The starting design is a 116-residue nanobody, and its target is a putative small secreted protein from Abyssicoccus albus, possibly just one domain of it. All structures and binding effects described here are calculated, with none measured by experiment.

Target sequence: MNKKWIIIGSTVLASLLLTRSVATFIDQEQNELHAFKALKKVKAEFSEYTDAYIIYKTEKESHLGVTQKIYTGEISTDSKRYLFKVNATTLEIISITEQ

Starting nanobody: EVQLQASGGGLVQAGGSLRLSCAASRSGDFIIIMGWYRQAPGKQRELVASIRNSGSTNYPDSVKGRFAISRDNAENTVYLQMNSLKPEDTAVYYCNTKLPSGEPFWGQGTQVTVSS

Computed backbone of the complex, before any changes:
Amino acid sequence: MNKKWIIIGSTVLASLLLTRSVATFIDQEQNELHAFKALKKVKAEFSEYTDAYIIYKTEKESHLGVTQKIYTGEISTDSKRYLFKVNATTLEIISITEQ
Amino acid sequence: EVQLQASGGGLVQAGGSLRLSCAASRSGDFIIIMGWYRQAPGKQRELVASIRNSGSTNYPDSVKGRFAISRDNAENTVYLQMNSLKPEDTAVYYCNTKLPSGEPFWGQGTQVTVSS
């Protein structure tokens, strides 16, 4: 009796944990794809660049009194290094600033 | 704050050429678009040519094939080569820049007069 309940309970728990693991993987993959799109938009504004990266983890930043999720990263030419910020929801470039 | 210094306007006969230039002050801000607008008396200001930092250009049909925009990204300078000028090209020409945010900055304007 208790073995059946334990087995049934463990199966339900294992199924819930597997479902959460799959959902977590899908969410992470979607965020990485979304971040990649953001990086592509920044790259598209440069006629040439030598290096570029984006940080997958978003940050919260207040801009004009509005809190928004942003991607940050860096893009470099031969002579200059830039920090960029992209709105993570809209993929609009917020700023590109020489470092 | 981007400050713009334009030059190269003047008086020219129809069929002639002029070259406008505009230098933007160094501000540390990335200038995503540079361009030229014009305004004739009694008309609204209109786009003449724009160029992105990527090199991508945009022209209205009225100047396509006659005007060429170019950009020196290292010097934050934009140029407009105007060939085969017509009296209809007579206007005040304004240099313009845009930041990634969409924030625009404008030059003082320079008169271009094309006589017949």
């Amino acid at each position: 009796m208790n073995k059946k309940w334990i087995i049934i309970g463990s199966t339900v728990l294992a199924s819930l944990l597997l479902t959460r693991s799959v959902a977590t993987f899908i969410d992470q993959e979607q965020n990485e794809l979304h971040a990649f799109k953001a990086l592509k938009k920044v790259k598209a504004e440069f006629s040439e660049y030598t290096d570029a990266y984006i940080i997958y983890k978003t940050e919260k930043e207040s801009h004009l009194g509005v809190t928004q999720k942003i991607y940050t990263g860096e893009i470099s030419t031969d002579s200059k290094r830039y920090l960029f910020k992209v709105n993570a929801t809209t993929l609009e470039i917020i700023s590109i600033t020489e470092q | 704050e981007v400050q713009l210094q334009a030059s190269g306007g003047g008086l020219v006969q129809a069929g002639g050429s002029l070259r406008l230039s505009c230098a933007a002050s160094r501000s540390g801000d990335f200038i995503i678009i540079m361009g030229w607008y014009r305004q004739a008396p009694g008309k609204q200001r209109e786009l003449v040519a724009s160029i992105r930092n990527s090199g991508s250009t945009n022209y209205p049909d009225s100047v396509k094939g006659r005007f060429a925009i170019s950009r020196d990204n290292a010097e934050n300078t934009v140029y407009l080569q105007m060939n085969s000028l017509k009296p209809e090209d007579t206007a005040v020409y304004y240099c313009n820049t845009k930041l990634p945010s969409g924030e625009p900055f404008w030059g003082q304007g320079t008169q271009v007069t094309v006589s017949s």

Residues are numbered sequentially along each chain, without an antibody numbering scheme.

The nanobody's CDR1 lies along a target strand. Binder G28 and F30 form backbone-to-backbone hydrogen bonds with target E98 and I96, respectively, and binder R26 makes a salt bridge with E98. CDR2 meets target E45, at the end of a helix, through R52, N53 and S54. From CDR3, P100 rests against target I93 and I96.

Each mutant is built from, and compared with, the best design so far, called the template.

## Mutant 1: R52T and S54K

Binder R52 forms a salt bridge with target E45, while S54 packs against that glutamate and shares a backbone hydrogen bond with it. With R52T and S54K together, predicted affinity is lower. No reliable binding pose emerges. Threonine cannot replace arginine's charge, and a lysine nearby apparently does not compensate.

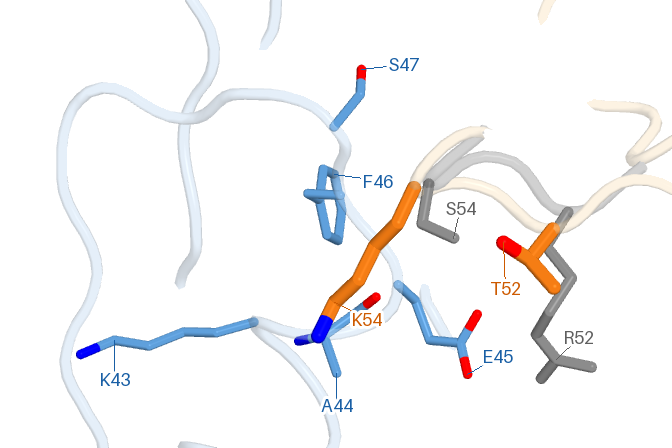
S54K and R52T overlaid on the template's pose near target E45 and F46, with old side chains gray, new ones orange and target residues blue. The close-ups each come from a single predicted structure, whose polar contacts are dashed; some don't hold up in repeat predictions, and the text doesn't count them.

## Mutant 2: F30S and S54H

Binder F30 nestles among target E45, F46, Y82 and I96, and S54 sits against E45. The calculation disfavors combining F30S with S54H, and cannot place the mutant confidently. Serine may leave a largely hydrophobic patch uncovered, although the histidine could also be responsible.

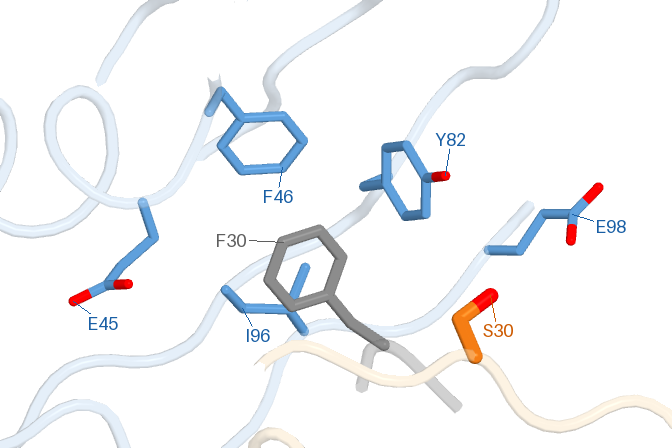
F30S overlaid on the template's pose, with target E45, F46, Y82 and I96.

## Mutant 3: S54G and P104D

S54G removes the binder side chain beside target E45, and P104D replaces a CDR3 proline that has no lasting target contact. The pair is predicted to weaken binding, and the pose becomes uncertain. Both substitutions could make their loops more flexible, but their effects cannot be separated.

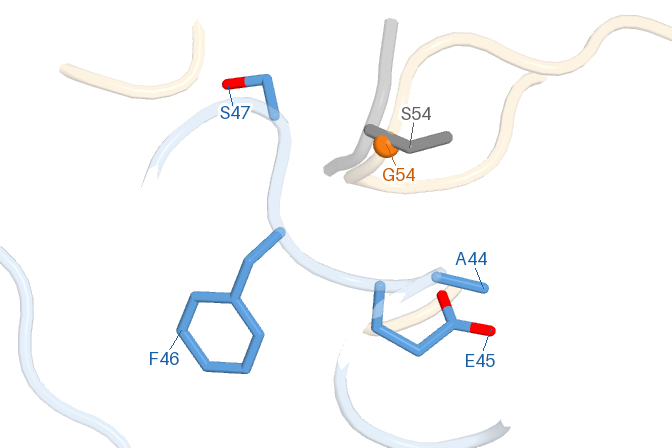
S54G beside target A44, E45, F46 and S47.

## Mutant 4: R52A

R52A alone trims the binder arginine that pairs with target E45 to a methyl group. The predicted effect is negative, with no dependable pose. Since nothing else changes, this suggests that the salt bridge helps hold CDR2 in place.

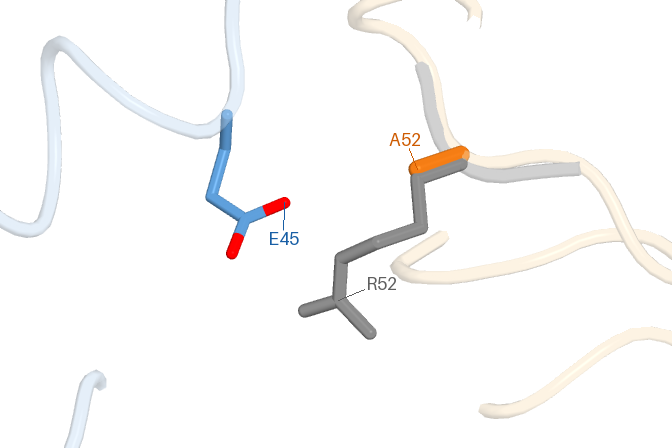
R52A overlaid on the template's pose, opposite target E45.

## Mutant 5: R52K and S101V

R52K offers target E45 a different positive group, while S101V alters a CDR3 residue that only grazes target I93 and I94. Predicted affinity is lower, and the binding arrangement is unresolved. Lysine may be a poor stand-in for arginine, or the branched valine may disturb CDR3.

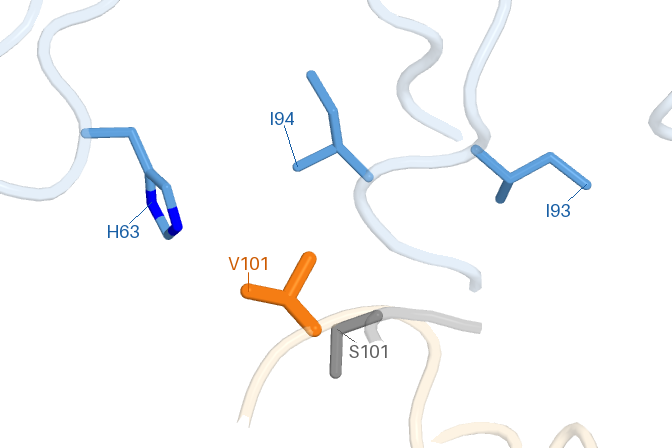
S101V near target H63, I93 and I94.

## Mutant 6: F30L

F30L puts a smaller, aliphatic side chain where the binder's ring touches target E45, F46, Y82 and I96. This substitution is predicted to strengthen binding, and the mutant becomes the template.

L30 no longer touches E45, but retains the packing against F46, Y82 and I96 and the backbone bond to I96. Next door, binder D29 gains a hydrogen bond to target T97. Leucine probably covers the hydrophobic patch while letting CDR1 settle better along the strand.

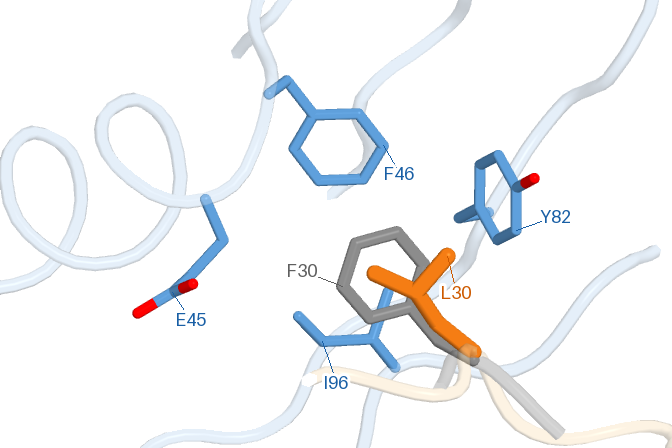
F30L among target E45, F46, Y82 and I96.

## Mutant 7: G28Y

Binder G28 holds target E98 through a backbone hydrogen bond, and G28Y adds an aromatic side chain there. Predicted affinity is much lower. No convincing pose is found, so the cause is uncertain, but a broad, rigid ring may be hard to accommodate beside the paired backbones.

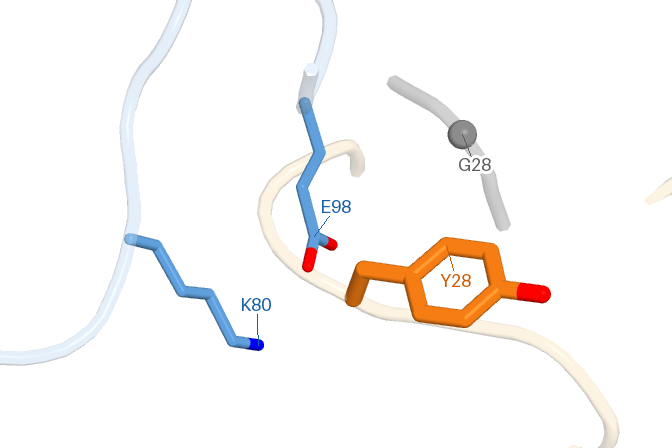
G28Y overlaid on the template's pose, near target K80 and E98.

## Mutant 8: I32V and S54L

Binder I32 and S54 both lean on target E45, with S54 also bonding to its backbone. I32V shortens one side chain and S54L enlarges the other. The calculation strongly disfavors the combination and gives no trustworthy pose. Valine may lose packing, or leucine may crowd the backbone bond.

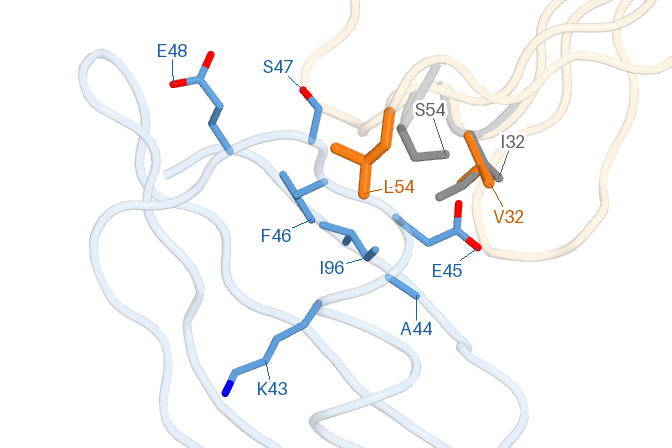
S54L and I32V overlaid on the template's pose, with target K43 through E48 and I96.

## Mutant 9: R52K

R52K now appears alone, replacing the binder's salt-bridge partner for target E45. Its predicted effect is negative. K52 makes no persistent contact with the target, so positive charge by itself seems insufficient. Arginine reaches farther, and its flat guanidinium group can engage both oxygens of a carboxylate.

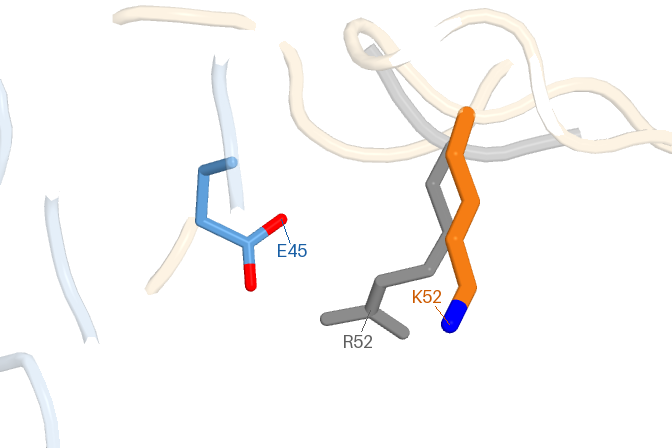
R52K opposite target E45.

## Mutant 10: D29P

In the template, binder D29 hydrogen-bonds to target T97. D29P is predicted to weaken binding greatly, and leaves the pose in doubt. Beyond removing the polar side chain, proline restricts the backbone. That likely matters more, since the residues on both sides bond to the target strand through their backbones.

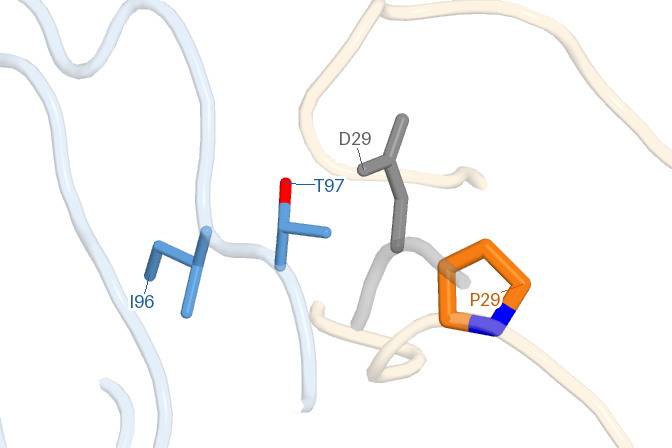
D29P beside target I96 and T97.

## Mutant 11: N53Y

Binder N53 makes a hydrogen bond to the backbone of target E45. With N53Y, predicted affinity is far lower. The tyrosine packs against target F46, but the hydrogen bond is gone. The new ring contact apparently cannot make up for that polar anchor.

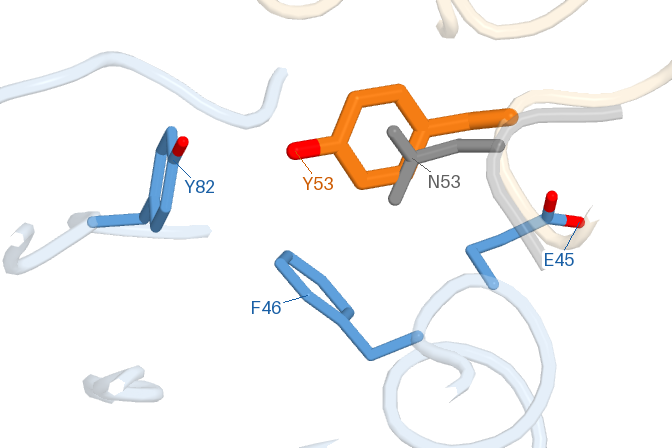
N53Y with target E45, F46 and Y82.

## Mutant 12: S54T and S101T

S54T and S101T each add a methyl group to a binder serine, the first held against target E45 and the second just brushing I93 and I94. The predicted effect is strongly negative, and no pose stands out. The known contacts do not explain so large a response to such modest changes.

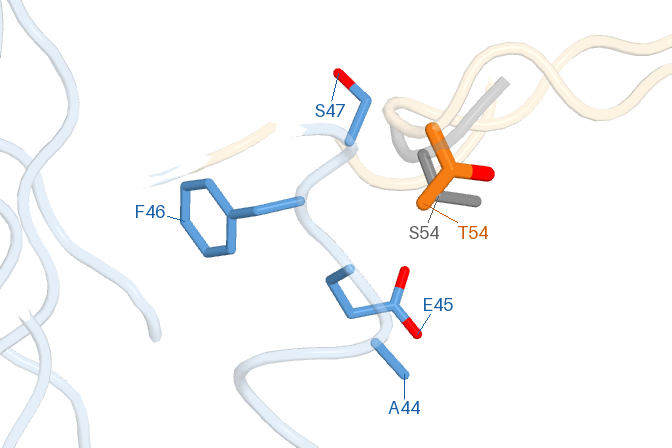
S54T beside target A44, E45, F46 and S47.

## Mutant 13: R52D and N53F

R52D replaces the binder's salt bridge to target E45, and N53F replaces the residue bonded to that glutamate's backbone. Together they are heavily disfavored by the calculation, which fails to settle on a pose. Aspartate would be expected to repel E45, and phenylalanine's side chain cannot supply the hydrogen bond. Either could contribute.

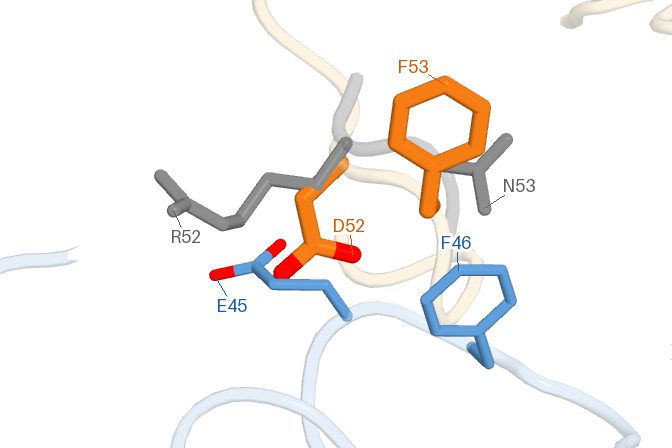
N53F and R52D overlaid on the template's pose, near target E45 and F46.

## Mutant 14: G28R

G28R places a long, positive side chain on the binder glycine that pairs with the backbone of target E98. Predicted affinity is higher, so this substitution joins F30L in the template.

R28 preserves the backbone pairing, adds further hydrogen bonding to the E98 backbone and packs against target T97. The position evidently has room for a side chain, and flexible arginine may follow the strand in a way tyrosine cannot. Despite the opposite charges, no salt bridge between R28 and E98 appears.

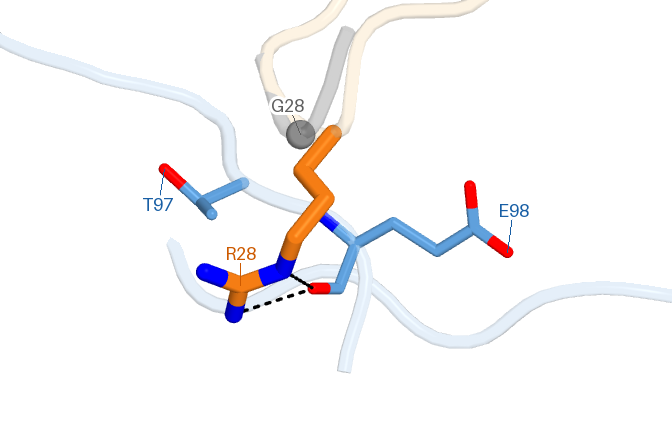
G28R alongside target T97 and E98.

## Mutant 15: L30F

Binder L30 packs against target F46, Y82 and I96 and bonds to the I96 backbone. L30F restores the original ring, now with R28 present, and is predicted to weaken binding.

Contact with target E45 returns, while the hydrogen bond from binder D29 to target T97 disappears. This mirrors mutant 6 and supports the inference that leucine seats CDR1 better, even though phenylalanine touches more of the target.

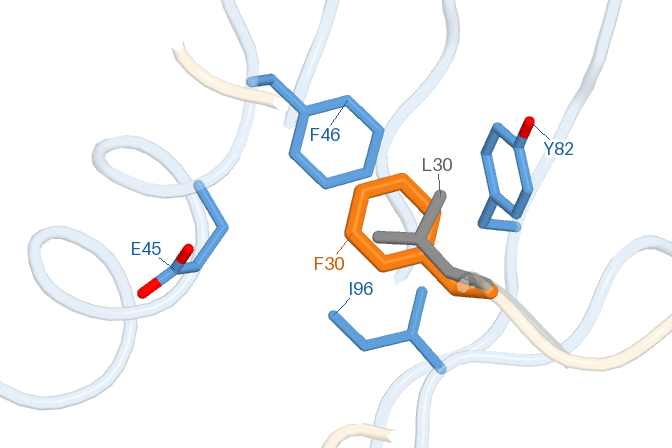
L30F among target E45, F46, Y82 and I96.

## Mutant 16: D29S and N53H

D29S shortens the binder residue bonded to target T97, and N53H changes the one bonded to the backbone of target E45. The predicted effect is positive, and both substitutions enter the template.

S29 gives up the hydrogen bond and only lightly touches target I96 and T97, so that bond is dispensable here. H53 keeps the bond to E45 and also packs against target F46. Histidine plausibly combines asparagine's hydrogen bonding with the ring contact seen for tyrosine, but neither substitution is tried alone, so the gain belongs to the pair.

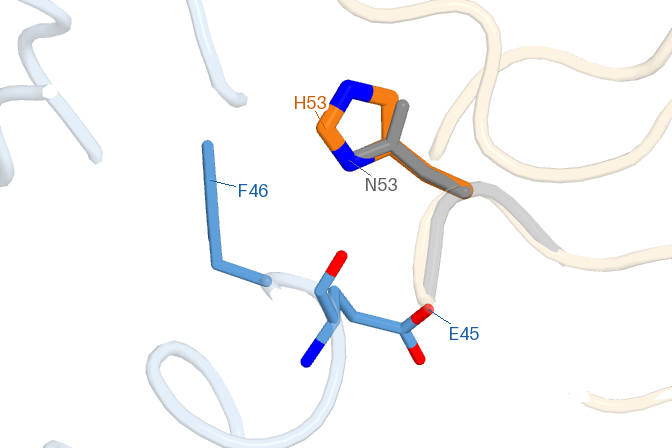
N53H beside target E45 and F46.

## Mutant 17: L30P

Binder L30 covers target F46, Y82 and I96 while pairing with the I96 backbone. L30P makes predicted affinity much lower, and no credible pose remains. Proline lacks a backbone NH and leucine's reach, so it probably disrupts both the strand pairing and the packing.

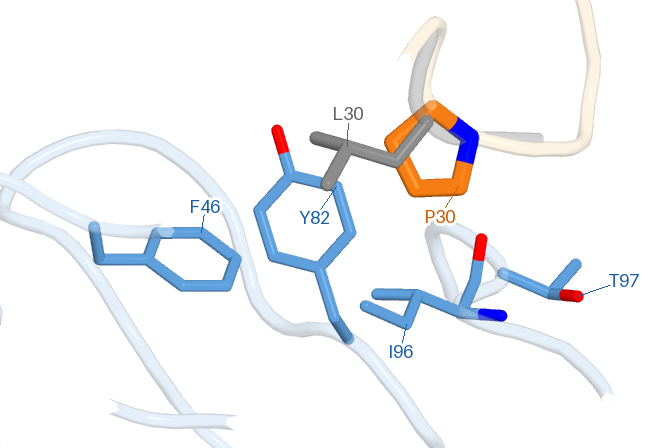
L30P overlaid on the template's pose, with target F46, Y82, I96 and T97.

## What the target wants from a binder

The best design overall is mutant 16, carrying G28R, D29S, F30L and N53H. Its predicted affinity is much higher than that of the starting design, though confidence in the modelled interface is only moderate.

Final nanobody: EVQLQASGGGLVQAGGSLRLSCAASRSRSLIIIMGWYRQAPGKQRELVASIRHSGSTNYPDSVKGRFAISRDNAENTVYLQMNSLKPEDTAVYYCNTKLPSGEPFWGQGTQVTVSS

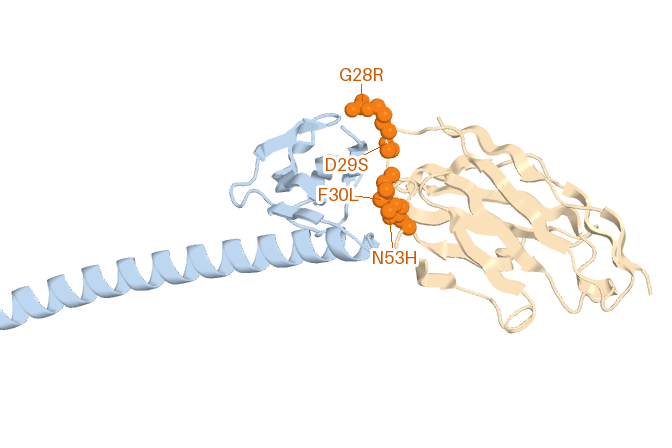
The whole final complex, with the target pale blue, the binder pale orange and side chains that differ from the start as orange spheres.

Along the target strand from I96 to E98, the predictions favor a CDR1 that pairs backbone to backbone through binder positions 28 and 30. Arginine suits position 28, where it also lies against target T97. Leucine is preferred to phenylalanine at position 30, facing target F46, Y82 and I96. Position 29 accepts aspartate, or serine in the company of H53.

Around target E45, the predictions favor arginine at binder position 52 for the salt bridge, and a side chain at 53 that can hydrogen-bond to the target backbone, such as asparagine or histidine. Binder S54 and I32 are best retained, although they are only ever changed alongside other residues. Binder P100 completes the interface against target I93, S95 and I96, and its alternatives are untested.

The calculations argue against proline at binder positions 29 and 30, tyrosine at 28 or 53, and replacing R52, even with a lysine that preserves its charge.